# Designing a minibinder against a DUF488 family protein

The target is a DUF488 family protein from a Planctomycetaceae bacterium.

Target sequence: MSTNERRQAFQIEVLEAWGTSPDDQHFRVSVVACHQSSSPQIATPDGRLPELSPSRELSEAYADGRADRHEFLRRYLRELEHHSEQCEWLRSKAGHRGLALMVDDDDASRCAAYGMKRHMEHLECQHRWKAGLMIGGYVYPVREKIRQAGGLWFARHKTWMMPDRESWQYIQSLLPGDF

Starting binder: MKTLKEYLNELVEKAIKEGFEDLSYDDIKSLDSKQKKKLKKFIKKLVKKIKEELGEEYAKYFNEEDYEGNPDSGEELFEEFFDLLDSLDELAEQ

Co-folded model of the target and the binder:
């Protein structure tokens, strides 16, 4: 008889650098290309990917009010599309250890972290979609169980995407046979 | 005379001003149930308006029934809004 453990689902947190702990198990990445730090007490990023920070031009446009928040996010998501290998690498880390996006204490840094989180979740949904991990049917009564099992809402396809086949089978077993 | 792209961009800009102009990411993370209901109603109203403005040939890209009961965390609802904007952008580029 084998032991089954529910695998931790894909997770992403946005953490300010001063609030991170050395014992945090998430894979830590600096989102903004600013100097993280000379302080040895703050958890050092496990990966530095300054090319995934918003471009200088975009950051300045936002700071100067030439781009509002939505324009900033739309342009930033376009910039991230040009770094597909690095974004896929991060998506994989989020699925294995969880991901902590470390940000500076300012609004642009927090907006960028949200954009990055959205982008990683979108890529994860695409991978789950290709693996056939979408839940079909009327899911309203079981949505919290879907979230607890690591499901993600894939807005483009209006469906929930499970992290693996076992969780998919579990949720499907809870759904009625017809709608 | 306006092109389809110009028209869609104006619709996106109007939707942003009516819905999210003043919301930050921190606000979205902490939405209470009253704020979530307001956001759901806004998204549903926006989808209905888009269908009316664009006509039936584009209605298949926007399905308002999927906003009832499925996504309901602040982040899921915000993702619905962004995906709606992305869909309009993609349509404008055709």
């Amino acid at each position: 008889m084998s032991t089954n453990e529910r695998r931790q689902a894909f997770q992403i947190e946005v953490l300010e650098a001063w609030g991170t702990s050395p014992d945090d198990q998430h894979f830590r990445v600096s989102v903004v290309a600013c100097h993280q730090s000379s302080s040895p007490q703050i958890a050092t990023p496990d990966g530095r990917l300054p090319e995934l920070s918003p471009s200088r031009e975009l950051s300045e446009a936002y700071a100067d009010g030439r781009a509002d928040r939505h324009e900033f996010l739309r342009r930033y998501l376009r910039e991230l599309e040009h770094h597909s290998e690095q974004c896929e690498w991060l998506r994989s880390k989020a699925g294995h250890r969880g991901l902590a996006l470390m940000v500076d204490d300012d609004d642009a840094s927090r907006c960028a972290a949200y954009g990055m989180k959205r982008h990683m979740e979108h890529l994860e949904c695409q991978h789950r979609w290709k693996a056939g991990l979408m839940i079909g049917g009327y899911v309203y009564p079981v949505r919290e169980k879907i979230r607890q099992a690591g499901g993600l809402w894939f807005a483009r396809h209006k469906t929930w995407m499970m992290p693996d086949r076992e969780s998919w089978q579990y949720i499907q077993s809870l759904l009625p046979g017809d709608f | 005379m306006k092109t389809l792209k110009e028209y869609l961009n104006e619709l996106v800009e109007k939707a942003i001003k009516e819905g999210f102009e003043d919301l930050s990411y921190d606000d979205i993370k902490s939405l209470d149930s009253k704020q979530k209901k307001k956001l759901k109603k806004f998204i549903k109203k926006l989808v209905k308006k888009i269908k009316e403005e664009l006509g039936e040939e584009y209605a298949k890209y926007f399905n308002e029934e999927d906003y009832e009961g499925n996504p309901d965390s602040g982040e899921e609802l915000f993702e619905e809004f962004f995906d709606l904007l992305d869909s309009l952008d993609e349509l404008a580029e055709q």

All structures and binding outcomes here are computed predictions, and none has been measured.

## Helix 6 and the nearby loops

Q: Trial 1 puts E79D and E80S into the binder's helix 6. How do they rate for binding?

A: Beneficial, the prediction says. The shorter D79 keeps the salt bridge to target R118 and adds a hydrogen bond to Y114. S80 still hydrogen-bonds to target W153 but gives up A155 and the salt bridge to K158. Smaller side chains may fit better here, though neither is tested alone. This variant becomes the parent sequence.

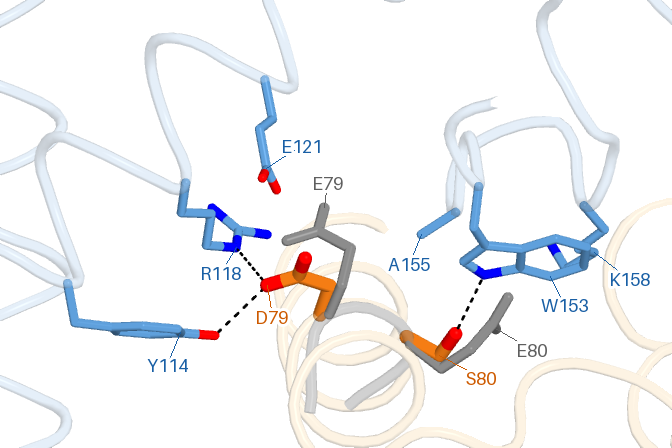
E79D and E80S near target Y114, R118, W153 and K158, with old side chains gray, new ones orange and target residues blue. Dashes in these pictures mark polar contacts in a single prediction; the description keeps to bonds found in a majority of the models.

Q: In trial 2, how do L23Q, E76V and L85S affect the bound state?

A: It is predicted to be greatly destabilised, with no reliable pose. On helix 6, E76 pairs with target R147 and lies against W153 and W160; valine cannot supply that charge. Binder L23 and L85 only graze the target, but making them polar might disturb the fold. The parent sequence stays.

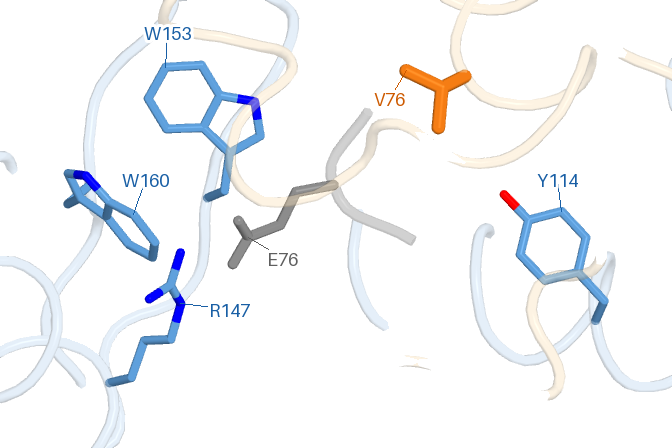
E76V laid onto the earlier pose, near target Y114, R147, W153 and W160.

Q: Are F20N and D86W, in trial 3, a gain or a loss?

A: Neither, by prediction. In a binder loop, N20 hydrogen-bonds to target H70, where phenylalanine rested. W86 trades a salt bridge with target R118 for packing against R74, L77 and R78. The exchanges may cancel, and neither is kept.

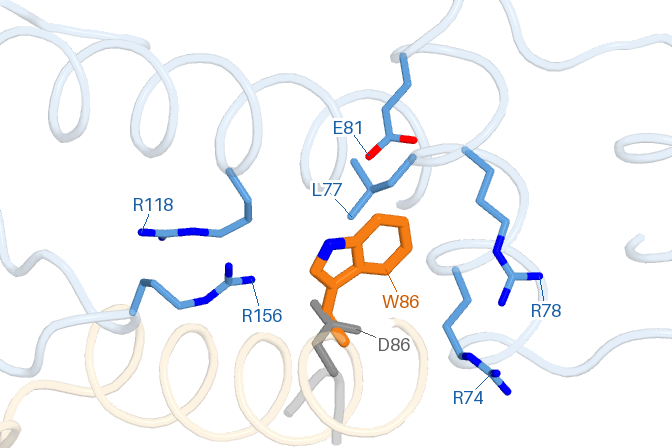
D86W with target R74, L77, R78 and R118.

Q: Trial 4 makes D72E, D86I and D89E. Do they weaken or strengthen binding?

A: They strengthen predicted binding. The loop's longer E72 reaches target R147 as well as R143. On helix 6, E89 keeps target R74 and adds a hydrogen bond to H70. I86 makes only light contact and gives up target R118, which binder D83 picks up. Glutamate's extra reach plausibly helps, and all three substitutions join the parent sequence.

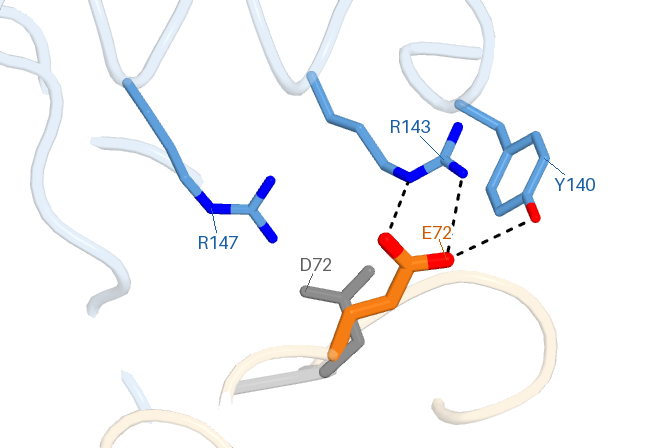
D72E with target Y140, R143 and R147.

## Positions facing the target's arginines and tryptophans

Q: Should I worry about trial 5's loop substitutions, E21K and P71G?

A: Yes, binding is predicted to worsen sharply. K21 removes a like-charge clash with target D68 but finds no steady partner. G71 loses proline's contact with target W153, and neighbouring binder N70 lets go of W160. A loosened loop is one possible cause, but the two effects cannot be separated. Both are dropped.

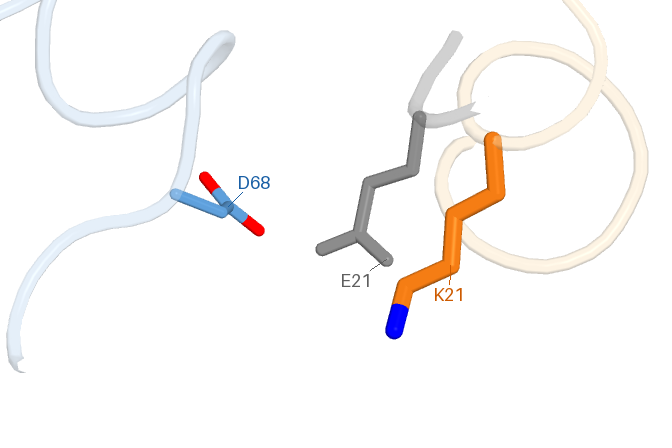
E21K with target D68.

Q: What would you anticipate from trial 6's I86D, S87D and E90D, all on helix 6?

A: A steep predicted decline. Yet D86 bridges to target R118, D87 bridges to K158, and D90 keeps R156. Binder F20 and N70 lose packing against target L73 and W153, respectively. Extra salt bridges evidently guarantee nothing, perhaps because crowded aspartates make a poor helix. The parent sequence stands.

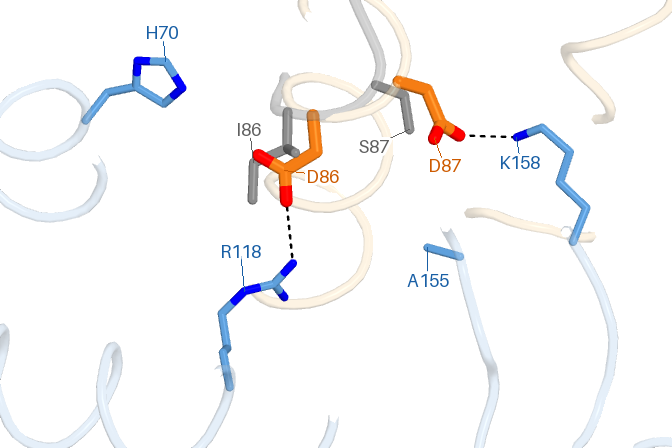
I86D and S87D near target R118 and K158, with the old binder laid onto the new pose.

Q: How would you rate trial 7's E72Q, E76I and E93D?

A: Very harmful, most likely: no convincing complex is predicted. Binder E72 and E76 pair with target R143 and R147, which neutral glutamine and isoleucine cannot do, while E93 has no steady contact to lose. As in trial 2, removing the acid at 76 accompanies a lost pose, suggesting that this patch needs negative charge. Nothing is kept.

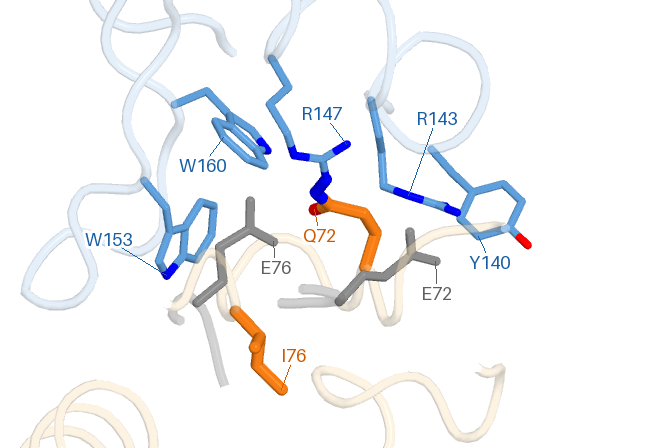
E72Q and E76I with target R143, R147, W153 and W160.

## Helix 5 and the target's G137–Y140 loop

Q: What do D27E, G69N and P71G do to the bound state in trial 8?

A: They stabilise it in the prediction. On helix 5, G69 only brushes target Y140. N69 hydrogen-bonds to the backbone of target G137, V139 and Y140, nestles against V139 and W153, and bonds through its own backbone to W160. An amide suits exposed backbone because it both donates and accepts hydrogen bonds.

Binder G71 makes faint contacts and E27 no steady ones, while E21 now engages target R69 and H70. N69 is the likeliest contributor, though it is not isolated. All three enter the parent sequence, including P71G, which was part of a losing pair in trial 5.

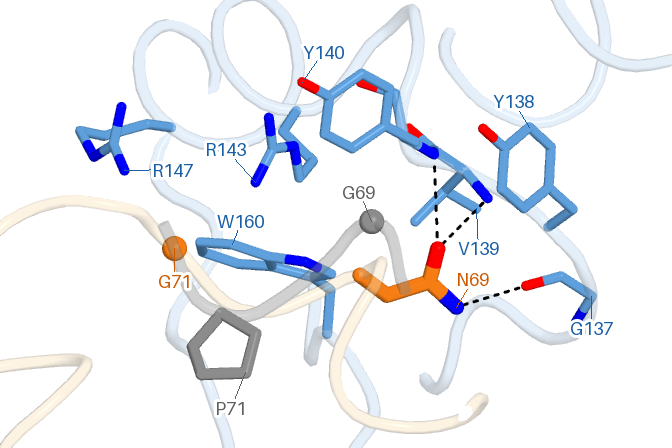
G69N and P71G with target G137, Y138, V139, Y140 and W160.

Q: Is trial 9, with L46I, E68I and E90D, a gain or a loss?

A: A large predicted loss. Position 46, on helix 3, stays clear of the target. On helix 5, E68 lightly touches target Y138, Y140 and R143, whereas I68 holds none of them. D90 switches from target R156 to R74, and binder E21 loses its hold on R69 and H70. The cause is unresolved, and the variant is set aside.

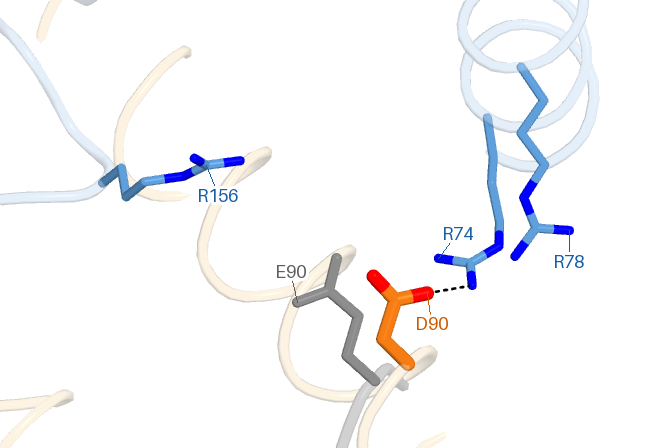
E90D with target R74, R78 and R156.

Q: Do V47I, E68I and S73T weaken or strengthen binding in trial 10?

A: They greatly weaken modelled binding. None of the new side chains holds the target, and S73 had only grazed target R147. However, binder N69 loses its hydrogen bonds to target G137 and V139. E68I, shared with trial 9, may unsettle this region. The parent sequence is unchanged.

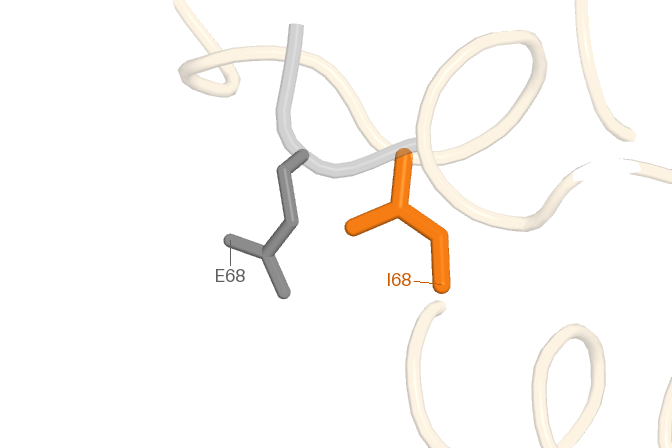
E68I, with the old binder laid onto the new pose and no target residue close enough to draw.

Q: Should I worry about K40M, N70F and S73D in trial 11?

A: Yes, predicted binding worsens greatly, leaving no dependable pose. M40 removes a positive charge near target R143, which looks helpful, and D73 adds an acid where serine skimmed R147. But the loop's N70 hydrogen-bonds to target W153, and phenylalanine is bulkier and lacks its amide. That is a plausible culprit, though all three are discarded.

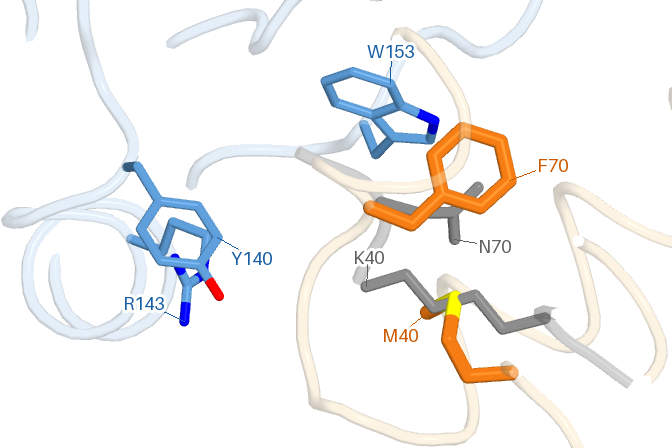
N70F and K40M with target Y140, R143 and W153.

Q: What do you anticipate from I28N, N69E and E90D in trial 12?

A: A large decline in predicted binding. E69 merely skims target Y138 and Y140, losing asparagine's backbone network, probably because a carboxylate cannot donate hydrogen bonds. On helix 2, N28 loses a slight contact with target R69, and D90 moves from target R156 to R78. None is retained.

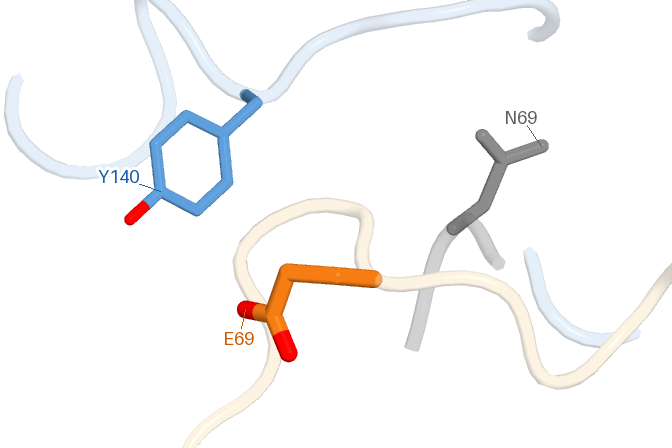
N69E near target Y140, with the old binder laid onto the new pose.

Q: How do E68I and E90D rate together in trial 13?

A: Very harmful, according to the prediction. Neither new residue has a steady contact, and binder E21 slips off target R69. This pair suffices for a large loss without trial 9's L46I. Every variant with I68 has fared badly, so glutamate may matter more than its faint contacts imply. The parent sequence stays.

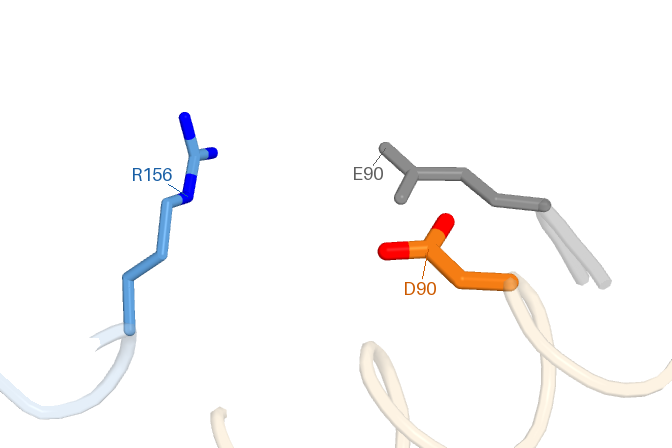
E90D with target R156.

## Contacts around target R69, H70 and R156

Q: How do E21R, D83N and E89D affect the bound state in trial 14?

A: They are predicted to destabilise it severely, and no trustworthy pose emerges. R21 reverses a charge beside target R69. N83 neutralises the acid that bridges target R118 and R156, and D89 shortens the one reaching H70 and R74. Any of these could contribute, and all are rejected.

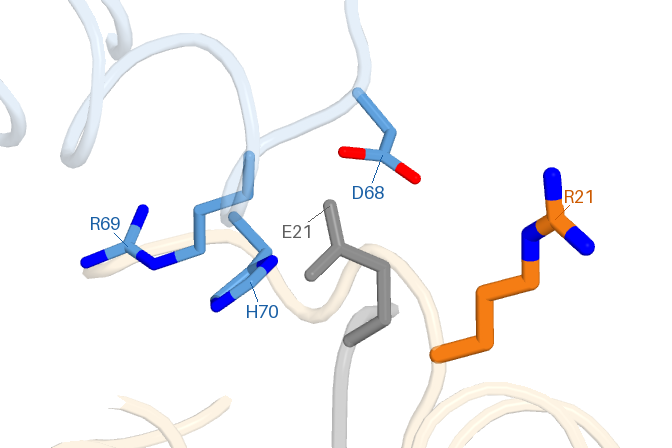
E21R with target D68, R69 and H70.

Q: Is trial 15's set of L23F, N70D and D79E a gain or a loss?

A: A large loss, as modelled. F23 keeps the backbone hydrogen bond to target R69, and E79 swaps target Y114 for R118. D70, though nearly asparagine's shape, loses target R143 and W153. Together with trial 11, this suggests that position 70 wants a small, neutral amide. The parent sequence holds.

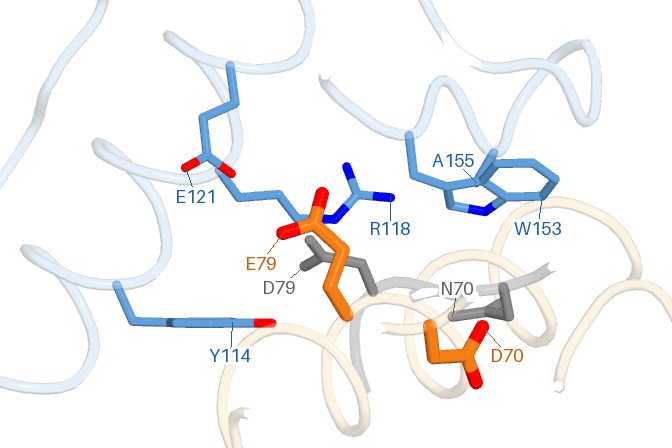
D79E and N70D with target Y114, R118, E121 and W153.

Q: Do Y67A and E90D weaken or strengthen binding in trial 16?

A: Predicted binding is much weaker. Alanine removes the ring that lies against target K158, and nearby binder N69 loses target G137 and V139. D90 again trades target R156 for R78. The tyrosine may help hold helix 5 in place. Neither substitution is kept.

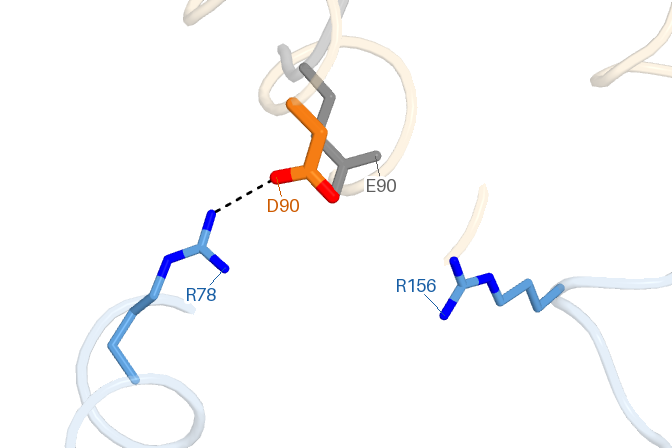
E90D with target R78 and R156.

Q: Should I worry about E21K and E90D in trial 17?

A: No, they seem to leave predicted binding about the same. K21 gives up glutamate's contacts with target R69 and H70, along with its repulsion from D68, and D90 bridges to target R74 instead of R156. Both substitutions can therefore be tolerated, which shifts suspicion in earlier losses toward their companions, such as E68I and Y67A. With no gain, the parent sequence stays.

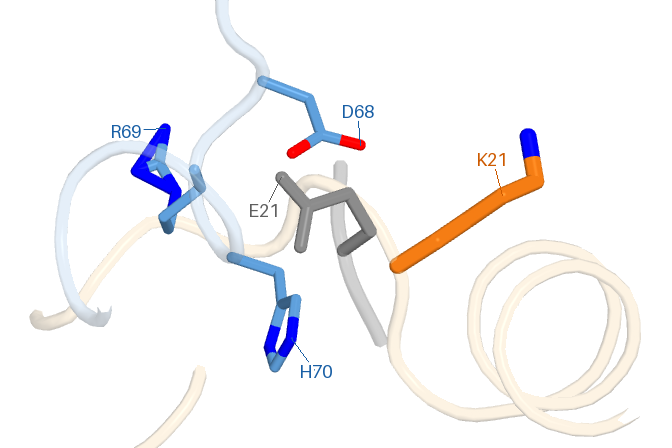
E21K with target D68, R69 and H70.

## The whole interface

The best design comes from trial 8 and carries D27E, G69N, P71G, D72E, E79D, E80S, D86I and D89E. It is predicted to bind far better than the start, with a confidently modelled interface.

Final binder: MKTLKEYLNELVEKAIKEGFEDLSYDEIKSLDSKQKKKLKKFIKKLVKKIKEELGEEYAKYFNEEDYENNGESGEELFDSFFDLLISLEELAEQ

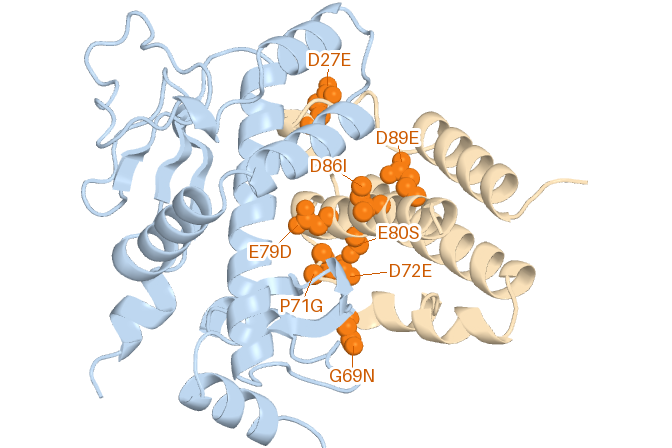
The final complex, with the target pale blue, the binder pale orange and side chains that differ from the start as orange spheres.

The predictions favor acids facing this target's basic residues: binder E72 for R143, E76 for R147, D83 for R118 and R156, and E89 for R74. They favor asparagine at binder 69, against the target's G137–Y140 backbone, and at 70, against W153, supported by Y67 and E68. Compact polar D79 and S80 suit target Y114 and W153, while binder F78, F82, L85 and I86 cover the surface around target H70, L73 and L77. Binder positions 21 and 90 appear more forgiving.

Since the substitutions come in groups, the warnings are inferences. The predictions argue against neutralising the acids at 72, 76 or 83, putting acids at 69 or 70, placing hydrophobic side chains at 68 or 70, removing the ring at 67, and crowding the end of helix 6 with aspartates.